Recognition of a tRNA-uridine aminocarboxypropyltransferase by a nanobody

The nanobody covered a mostly helical surface of tRNA-uridine aminocarboxypropyltransferase from Pseudobdellovibrionaceae. Nonpolar side chains lay among charged ones on these helices, and a stretch of loop bordered the site. All structures and effects on binding described here came from computational prediction, and none was measured at the bench.

Target sequence: MNQPFSRKRKTINPCPTCFLHRQRCICDSIPKLDLKTRLSLIIHAKEMKRTTNTGRLALQALTNSQMIVRGSTTERVDLSSLLDPNYETYVLFPSDDALNLEDLQPQKPVQLIVSDGNWRQASKLNTRHPELGHLPRVKIGAANTAKYHLRKEHFSEGLSTLEAIALAFRIVEGEAVGDSLLALYHKKLTATLEGRGVNLEK

Starting nanobody sequence: QVQLVESGGGLVQPGGSLRLSCVASGFTSDYTIDNWFRQAPGKEREFVAGVYGGVGLTYYADSVKGRFTVSRDDAKNTVYLQMNSLKPEDTGVYYCKRLDLPTGRELWGQGTQVTVSS

This is the structural model for those sequences.
Amino acid sequence: MNQPFSRKRKTINPCPTCFLHRQRCICDSIPKLDLKTRLSLIIHAKEMKRTTNTGRLALQALTNSQMIVRGSTTERVDLSSLLDPNYETYVLFPSDDALNLEDLQPQKPVQLIVSDGNWRQASKLNTRHPELGHLPRVKIGAANTAKYHLRKEHFSEGLSTLEAIALAFRIVEGEAVGDSLLALYHKKLTATLEGRGVNLEK
Amino acid sequence: QVQLVESGGGLVQPGGSLRLSCVASGFTSDYTIDNWFRQAPGKEREFVAGVYGGVGLTYYADSVKGRFTVSRDDAKNTVYLQMNSLKPEDTGVYYCKRLDLPTGRELWGQGTQVTVSS
Repeated sequence: MNQPFSRKRKTINPCPTCFLHRQRCICDSIPKLDLKTRLSLIIHAKEMKRTTNTGRLALQALTNSQMIVRGSTTERVDLSSLLDPNYETYVLFPSDDALNLEDLQPQKPVQLIVSDGNWRQASKLNTRHPELGHLPRVKIGAANTAKYHLRKEHFSEGLSTLEAIALAFRIVEGEAVGDSLLALYHKKLTATLEGRGVNLEK
Repeated sequence: QVQLVESGGGLVQPGGSLRLSCVASGFTSDYTIDNWFRQAPGKEREFVAGVYGGVGLTYYADSVKGRFTVSRDDAKNTVYLQMNSLKPEDTGVYYCKRLDLPTGRELWGQGTQVTVSS
């Protein structure tokens, strides 16, 4: 039964794992991927409650992953796991001087640091944590944004957090892993938009 | 029923070029990943190249980087694999695969033979 007046941005009693309305829950579709590559997601404390946050969904899918919360005025963040010498550690950040992720030839398992949020939040990471400033930056290859005009706003930053993670893992772990994560991203996107009354499959 | 049809295979000498096409029918989704795989006799099917339609990113196996180019023409619902500087080790049956990302549905073509020999 369609209601003509729905309240935007409110999900009553959402799934605690995927943050969708319970009848649109996608938790049965979350893959469990046990990989050598580690994801380290850095999230600002103010972003922890956003239901549209896709980066935290990656943590549910990737068993070798962690969340590091920054921006609390009462706690210093512990970054020691990001400096683990058992990993070759890279920051996913699309700067001009970033290495192409596909060109890496790592001799150890890779750790990818991803900052959840927009580029402004990622830039604050370098300012707030200069000890990470020596870590090499990597980028996913250039996107052909002219072909996908309807998504211009997304392409000014490149990608959502889960989408970026999926494409990076497609490069470092192979197509099956990346395609699983991309499918998860698109299931989340589709379920979110259908909850708002938008049909993407036309 | 086959919804993906590959074409453009054939016999070519080393150093030559071929362009494979994969025509899709019955698809209405704009969010797909299109991959090319190949399989030599007695070997497992291996990834060759792919394109993510969401942002147009392309991916290549190390063995084909710099020689092969994958592309997509949405108006024709067709995926291409341009293969240059072909080597005997590129010989095999080439398959296109389309993953519809919102549903997780996979479709495979029947394959097209590529033979590189002197």

Residues are numbered sequentially along each chain, without an antibody numbering scheme. In the starting model, the nanobody's three binding loops, CDR1 to CDR3, all touched the target, and framework residues Phe37 and Phe47 lay against target Glu175. Each variant was compared with the baseline, the best design up to that point.

The substitution P102E came out behind in the prediction. Pro102, in CDR3, had only grazed target His186 and Thr190, and the variant could not be placed with confidence. So light a contact explained little, but proline also restricts the backbone, and its replacement may have loosened the loop.

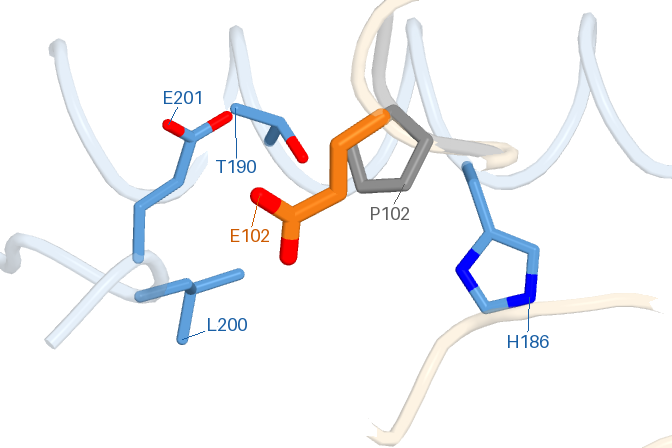
P102E placed on the baseline pose near target His186 and Thr190, with the old side chain gray, the new one orange and target residues blue. The close-ups each come from a single predicted structure, whose polar contacts are dashed; the text follows the consensus of the predictions, so the two can differ.

With L101E, predicted affinity decreased. Leu101 of CDR3 had rested on Leu182, Ala183 and His186 along a target helix. The variant had no reliable pose, but a carboxylate, which is costly to remove from water, was probably a poor substitute for leucine on this largely nonpolar patch.

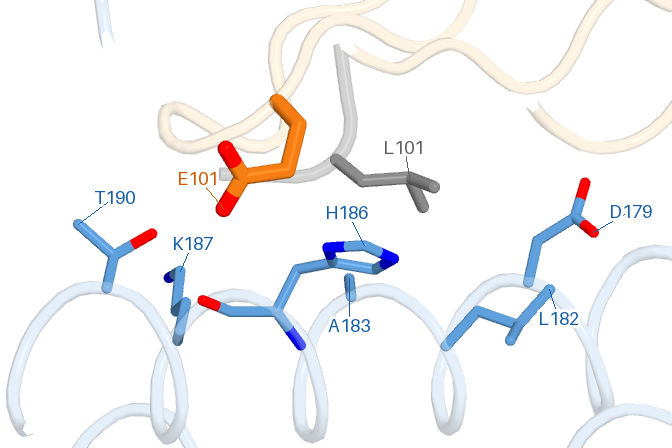
L101E overlaid on the baseline pose beside target Leu182, Ala183 and His186.

The pair N35S/Y52W was computed to be unfavorable. Asn35 of CDR1 had formed hydrogen bonds with target Arg170 and Asp179. Tyr52 of CDR2 had hydrogen-bonded to target Glu163 and His186 while packing against Glu163, Leu167 and Leu182. Serine is shorter than asparagine, and tryptophan is bulkier than tyrosine and lacks its hydroxyl, so either could have disturbed these bonds. The pose was uncertain, and the two effects could not be separated.

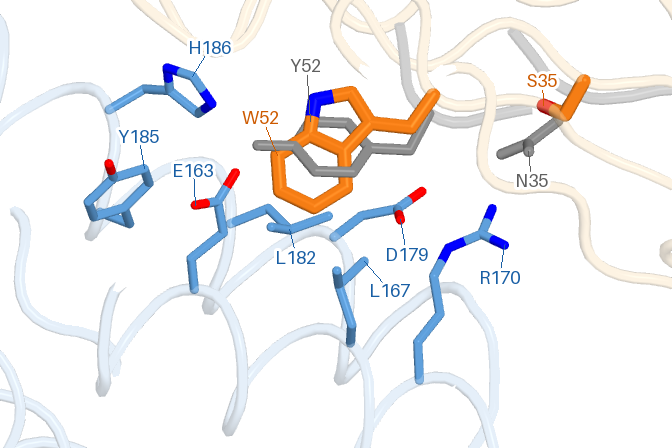
N35S/Y52W overlaid on the baseline pose among target Glu163, Arg170, Asp179 and His186.

Y52V had a lower predicted affinity than the baseline, and no dependable pose emerged. Valine has no side-chain group for hydrogen bonding to target Glu163 or His186. It was probably also too short to cover the target leucines that the tyrosine ring had reached.

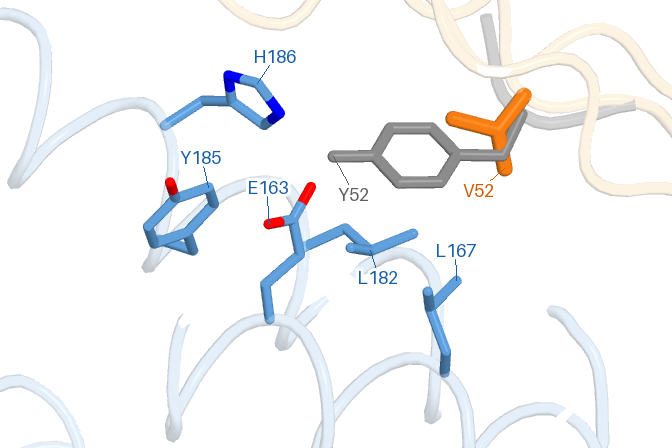
Y52V overlaid on the baseline pose near target Glu163, Leu167, Leu182 and His186.

G56V, also in CDR2, was predicted to be damaging. Gly56 had made no consistent contact with the target and the variant's placement was unresolved, so contacts offered no explanation. Glycine permits backbone angles that valine resists, and the loop may have needed that freedom.

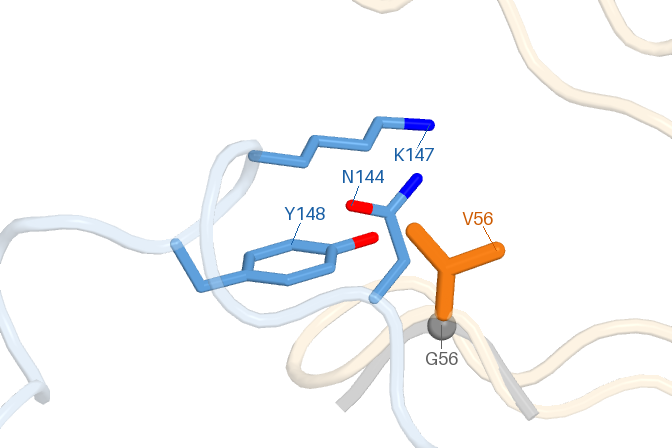
G56V overlaid on the baseline pose near target Asn144, Lys147 and Tyr148.

L57I came out ahead in the prediction and became the baseline. Leu57 of CDR2 had lain against Ile140 and Gly141 in the target loop and Leu167 on a helix. Isoleucine kept Leu167 but exchanged the loop contacts for one with Ala142. Because the two side chains are equal in size and both nonpolar, the gain presumably reflected shape, although the contacts did not make the reason clear.

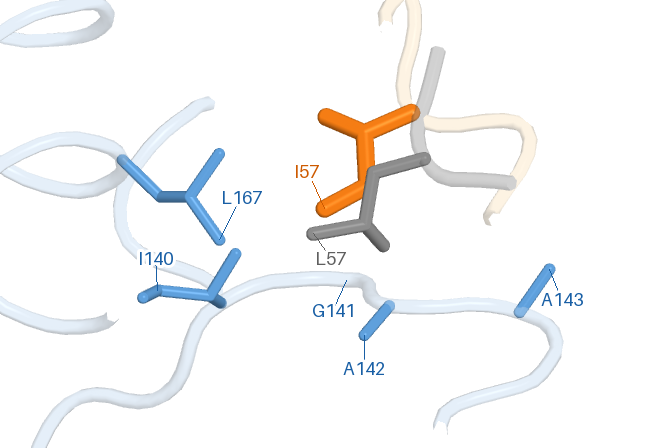
L57I beside target Ile140, Gly141, Ala142 and Leu167.

Predicted affinity decreased sharply with Y59Q. Tyr59 of CDR2 had packed against target Arg170 and Ile171, and the variant yielded no trustworthy pose. An aromatic ring offers a broad face to arginine and isoleucine side chains, which a narrower, more flexible glutamine probably could not match.

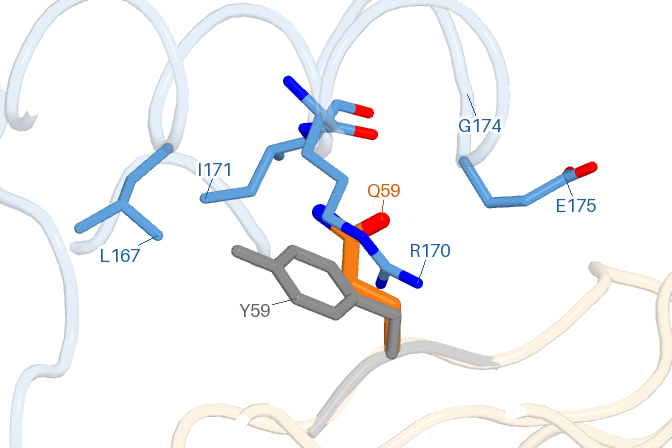
Y59Q overlaid on the baseline pose next to target Arg170 and Ile171.

I33V was computed to be strongly favorable and was carried forward. Ile33 of CDR1 had touched target Asp179 and Leu182, whereas valine, smaller by a methylene group, retained only Asp179. Elsewhere, nanobody Val55 gained packing against target Arg151. The smaller side chain may have let the nanobody settle more closely, though these modest contact changes hardly accounted for so large an effect.

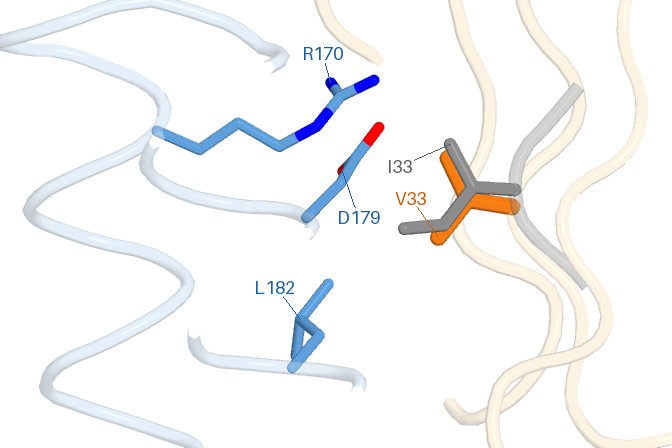
I33V beside target Arg170, Asp179 and Leu182.

The CDR2 pair G54A/I57F increased predicted affinity and gave the next baseline. Gly54 had brushed target Arg151, and alanine made similarly faint contact with Lys147, Arg151 and His186. Ile57 had packed only on target Leu167 in the preceding model, while phenylalanine also reached Ile140, Ala142, Ala143 and Tyr148. Nanobody Asp30 gained a salt bridge to target Lys147, and the backbones of nanobody Gly53 and Val55 formed hydrogen bonds to target Lys147 and Thr145, respectively. The ring plausibly filled the space between loop and helices, but this variant could not divide the credit between its substitutions.

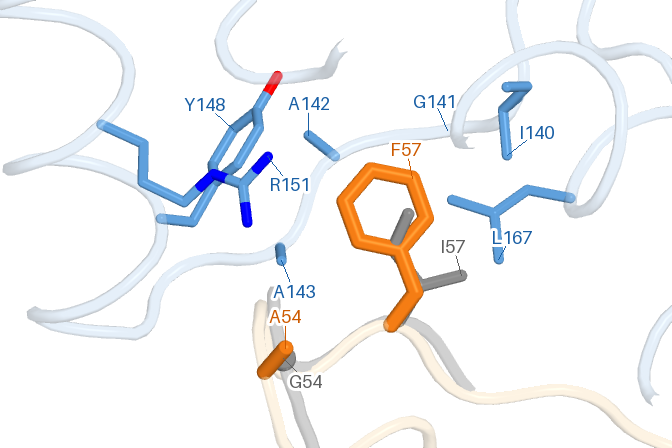
G54A/I57F with target Ile140, Ala142, Ala143, Tyr148, Arg151 and Leu167.

When F57L restored the original leucine, with Ala54 retained, predicted affinity was lower. Leucine still met target Ile140, Ala142 and Leu167 but missed Ala143 and Tyr148. The salt bridge from nanobody Asp30 disappeared, and nanobody Val55 lost both its hydrogen bond to target Thr145 and its packing on Tyr148. This comparison isolated position 57 and suggested that the aromatic ring also supported contacts beyond its own.

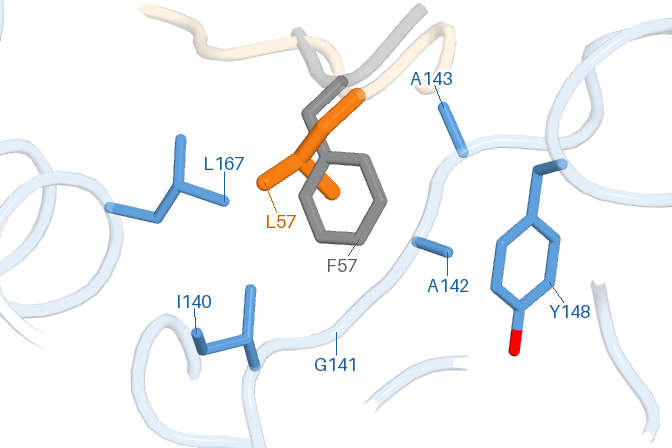
F57L among target Ile140, Ala142, Ala143, Tyr148 and Leu167.

L101G came out far behind in the prediction. It removed the CDR3 side chain that had covered target Leu182, Ala183 and His186, and the complex could no longer be modelled confidently. Since both glutamate and glycine fared worse here, lost nonpolar packing was a likelier common cause than charge.

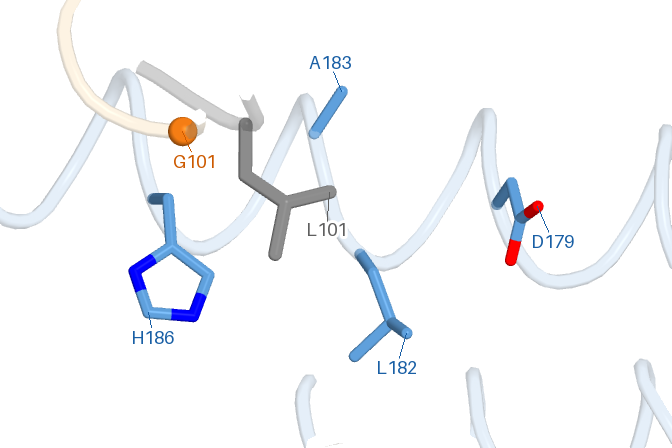
L101G overlaid on the baseline pose facing target Leu182, Ala183 and His186.

P102A was computed to be unfavorable. In this baseline Pro102 packed against target His186, whereas alanine made no lasting contact. In CDR2, Val55 also lost its packing on target Leu159, and Tyr59 its packing on target Leu167. Taken with the glutamate result, this suggested that proline contributed both a small contact surface and a loop shape that helped seat the nanobody.

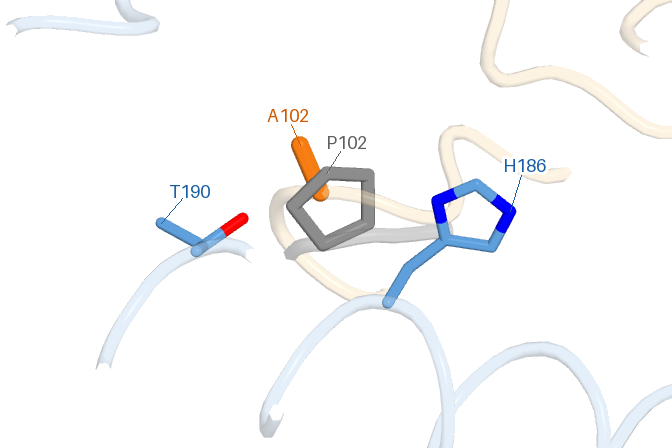
P102A near target His186 and Thr190.

F57G was predicted to be severely damaging, and its pose was indeterminate. Glycine offered no side chain in place of the ring that had spanned target Ile140, Ala142, Ala143, Tyr148 and Leu167. The heavier penalty than with leucine was consistent with a need for nonpolar bulk at this position.

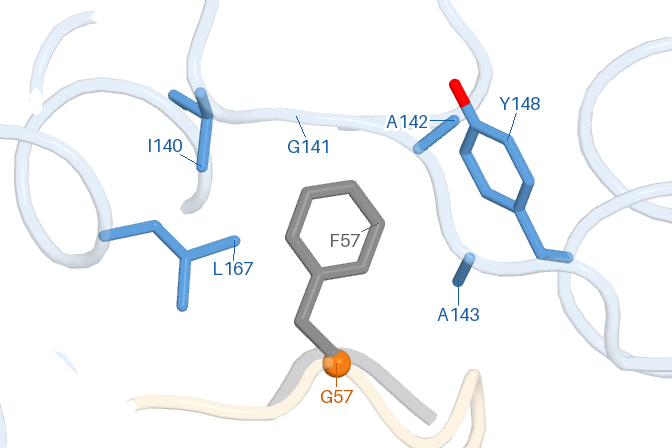
F57G overlaid on the baseline pose among target Ile140, Ala142, Ala143, Tyr148 and Leu167.

For N35Y, predicted affinity was much lower. The compact amide of Asn35 can both accept and donate hydrogen bonds, which suited it to the oppositely charged target residues Arg170 and Asp179. No convincing pose was found for the variant, but tyrosine was probably too large to keep that arrangement.

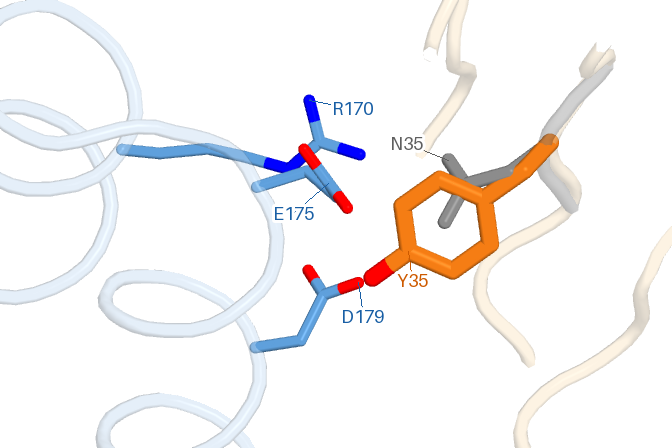
N35Y overlaid on the baseline pose near target Arg170, Glu175 and Asp179.

Y52F was computed to be highly unfavorable and left the binding mode uncertain. Phenylalanine preserved the ring and removed only the hydroxyl, pointing to the hydrogen bonds with target Glu163 and His186 as the important loss. The tryptophan and valine tried earlier had lacked that hydroxyl too.

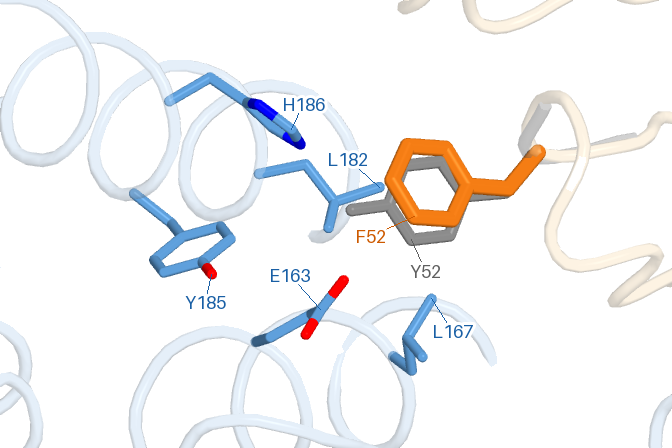
Y52F overlaid on the baseline pose beside target Glu163, Leu167, Leu182 and His186.

The best design overall carried I33V/G54A/L57F relative to the starting nanobody. It came out far ahead of the start in the prediction, and its interface was modelled with confidence.

Final nanobody sequence: QVQLVESGGGLVQPGGSLRLSCVASGFTSDYTVDNWFRQAPGKEREFVAGVYGAVGFTYYADSVKGRFTVSRDDAKNTVYLQMNSLKPEDTGVYYCKRLDLPTGRELWGQGTQVTVSS

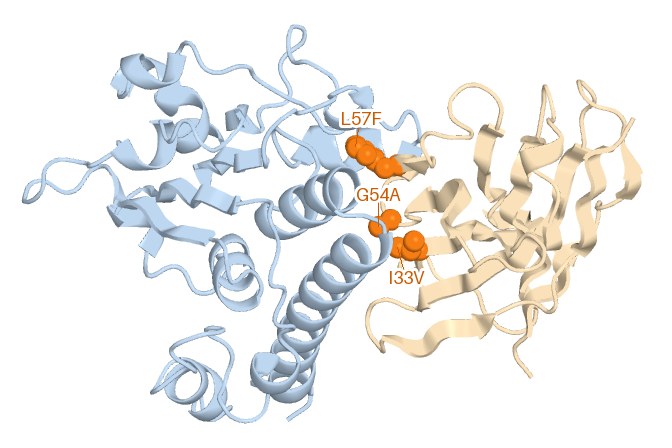
The final complex, with the target pale blue, the nanobody pale orange and the side chains that differ from the start shown as orange spheres.

The predictions favored a binder that combined specific hydrogen bonds with well-fitted nonpolar packing. The polar anchors were Tyr52, with its hydroxyl bonded to target Glu163 and His186, and Asn35, bridging target Arg170 and Asp179. The preferred packing residues were Phe57 between the target loop, Tyr148 and Leu167, Tyr59 over target Arg170 and Ile171, and Leu101 on target Leu182, Ala183 and His186. Valine was much preferred to isoleucine at nanobody position 33, while Gly56 and Pro102 were best retained, possibly for loop shape. Nanobody Asp30 and Asp74 formed salt bridges with target Lys147 despite the like charge of nanobody Arg72 nearby, but neither was tested by substitution, and Ala54 was never tested alone. The changes the predictions most strongly disfavored were removing the hydroxyl at 52, placing a bulky ring at 35, exchanging the ring at 59 for glutamine, and stripping the nonpolar side chain from 57 or 101.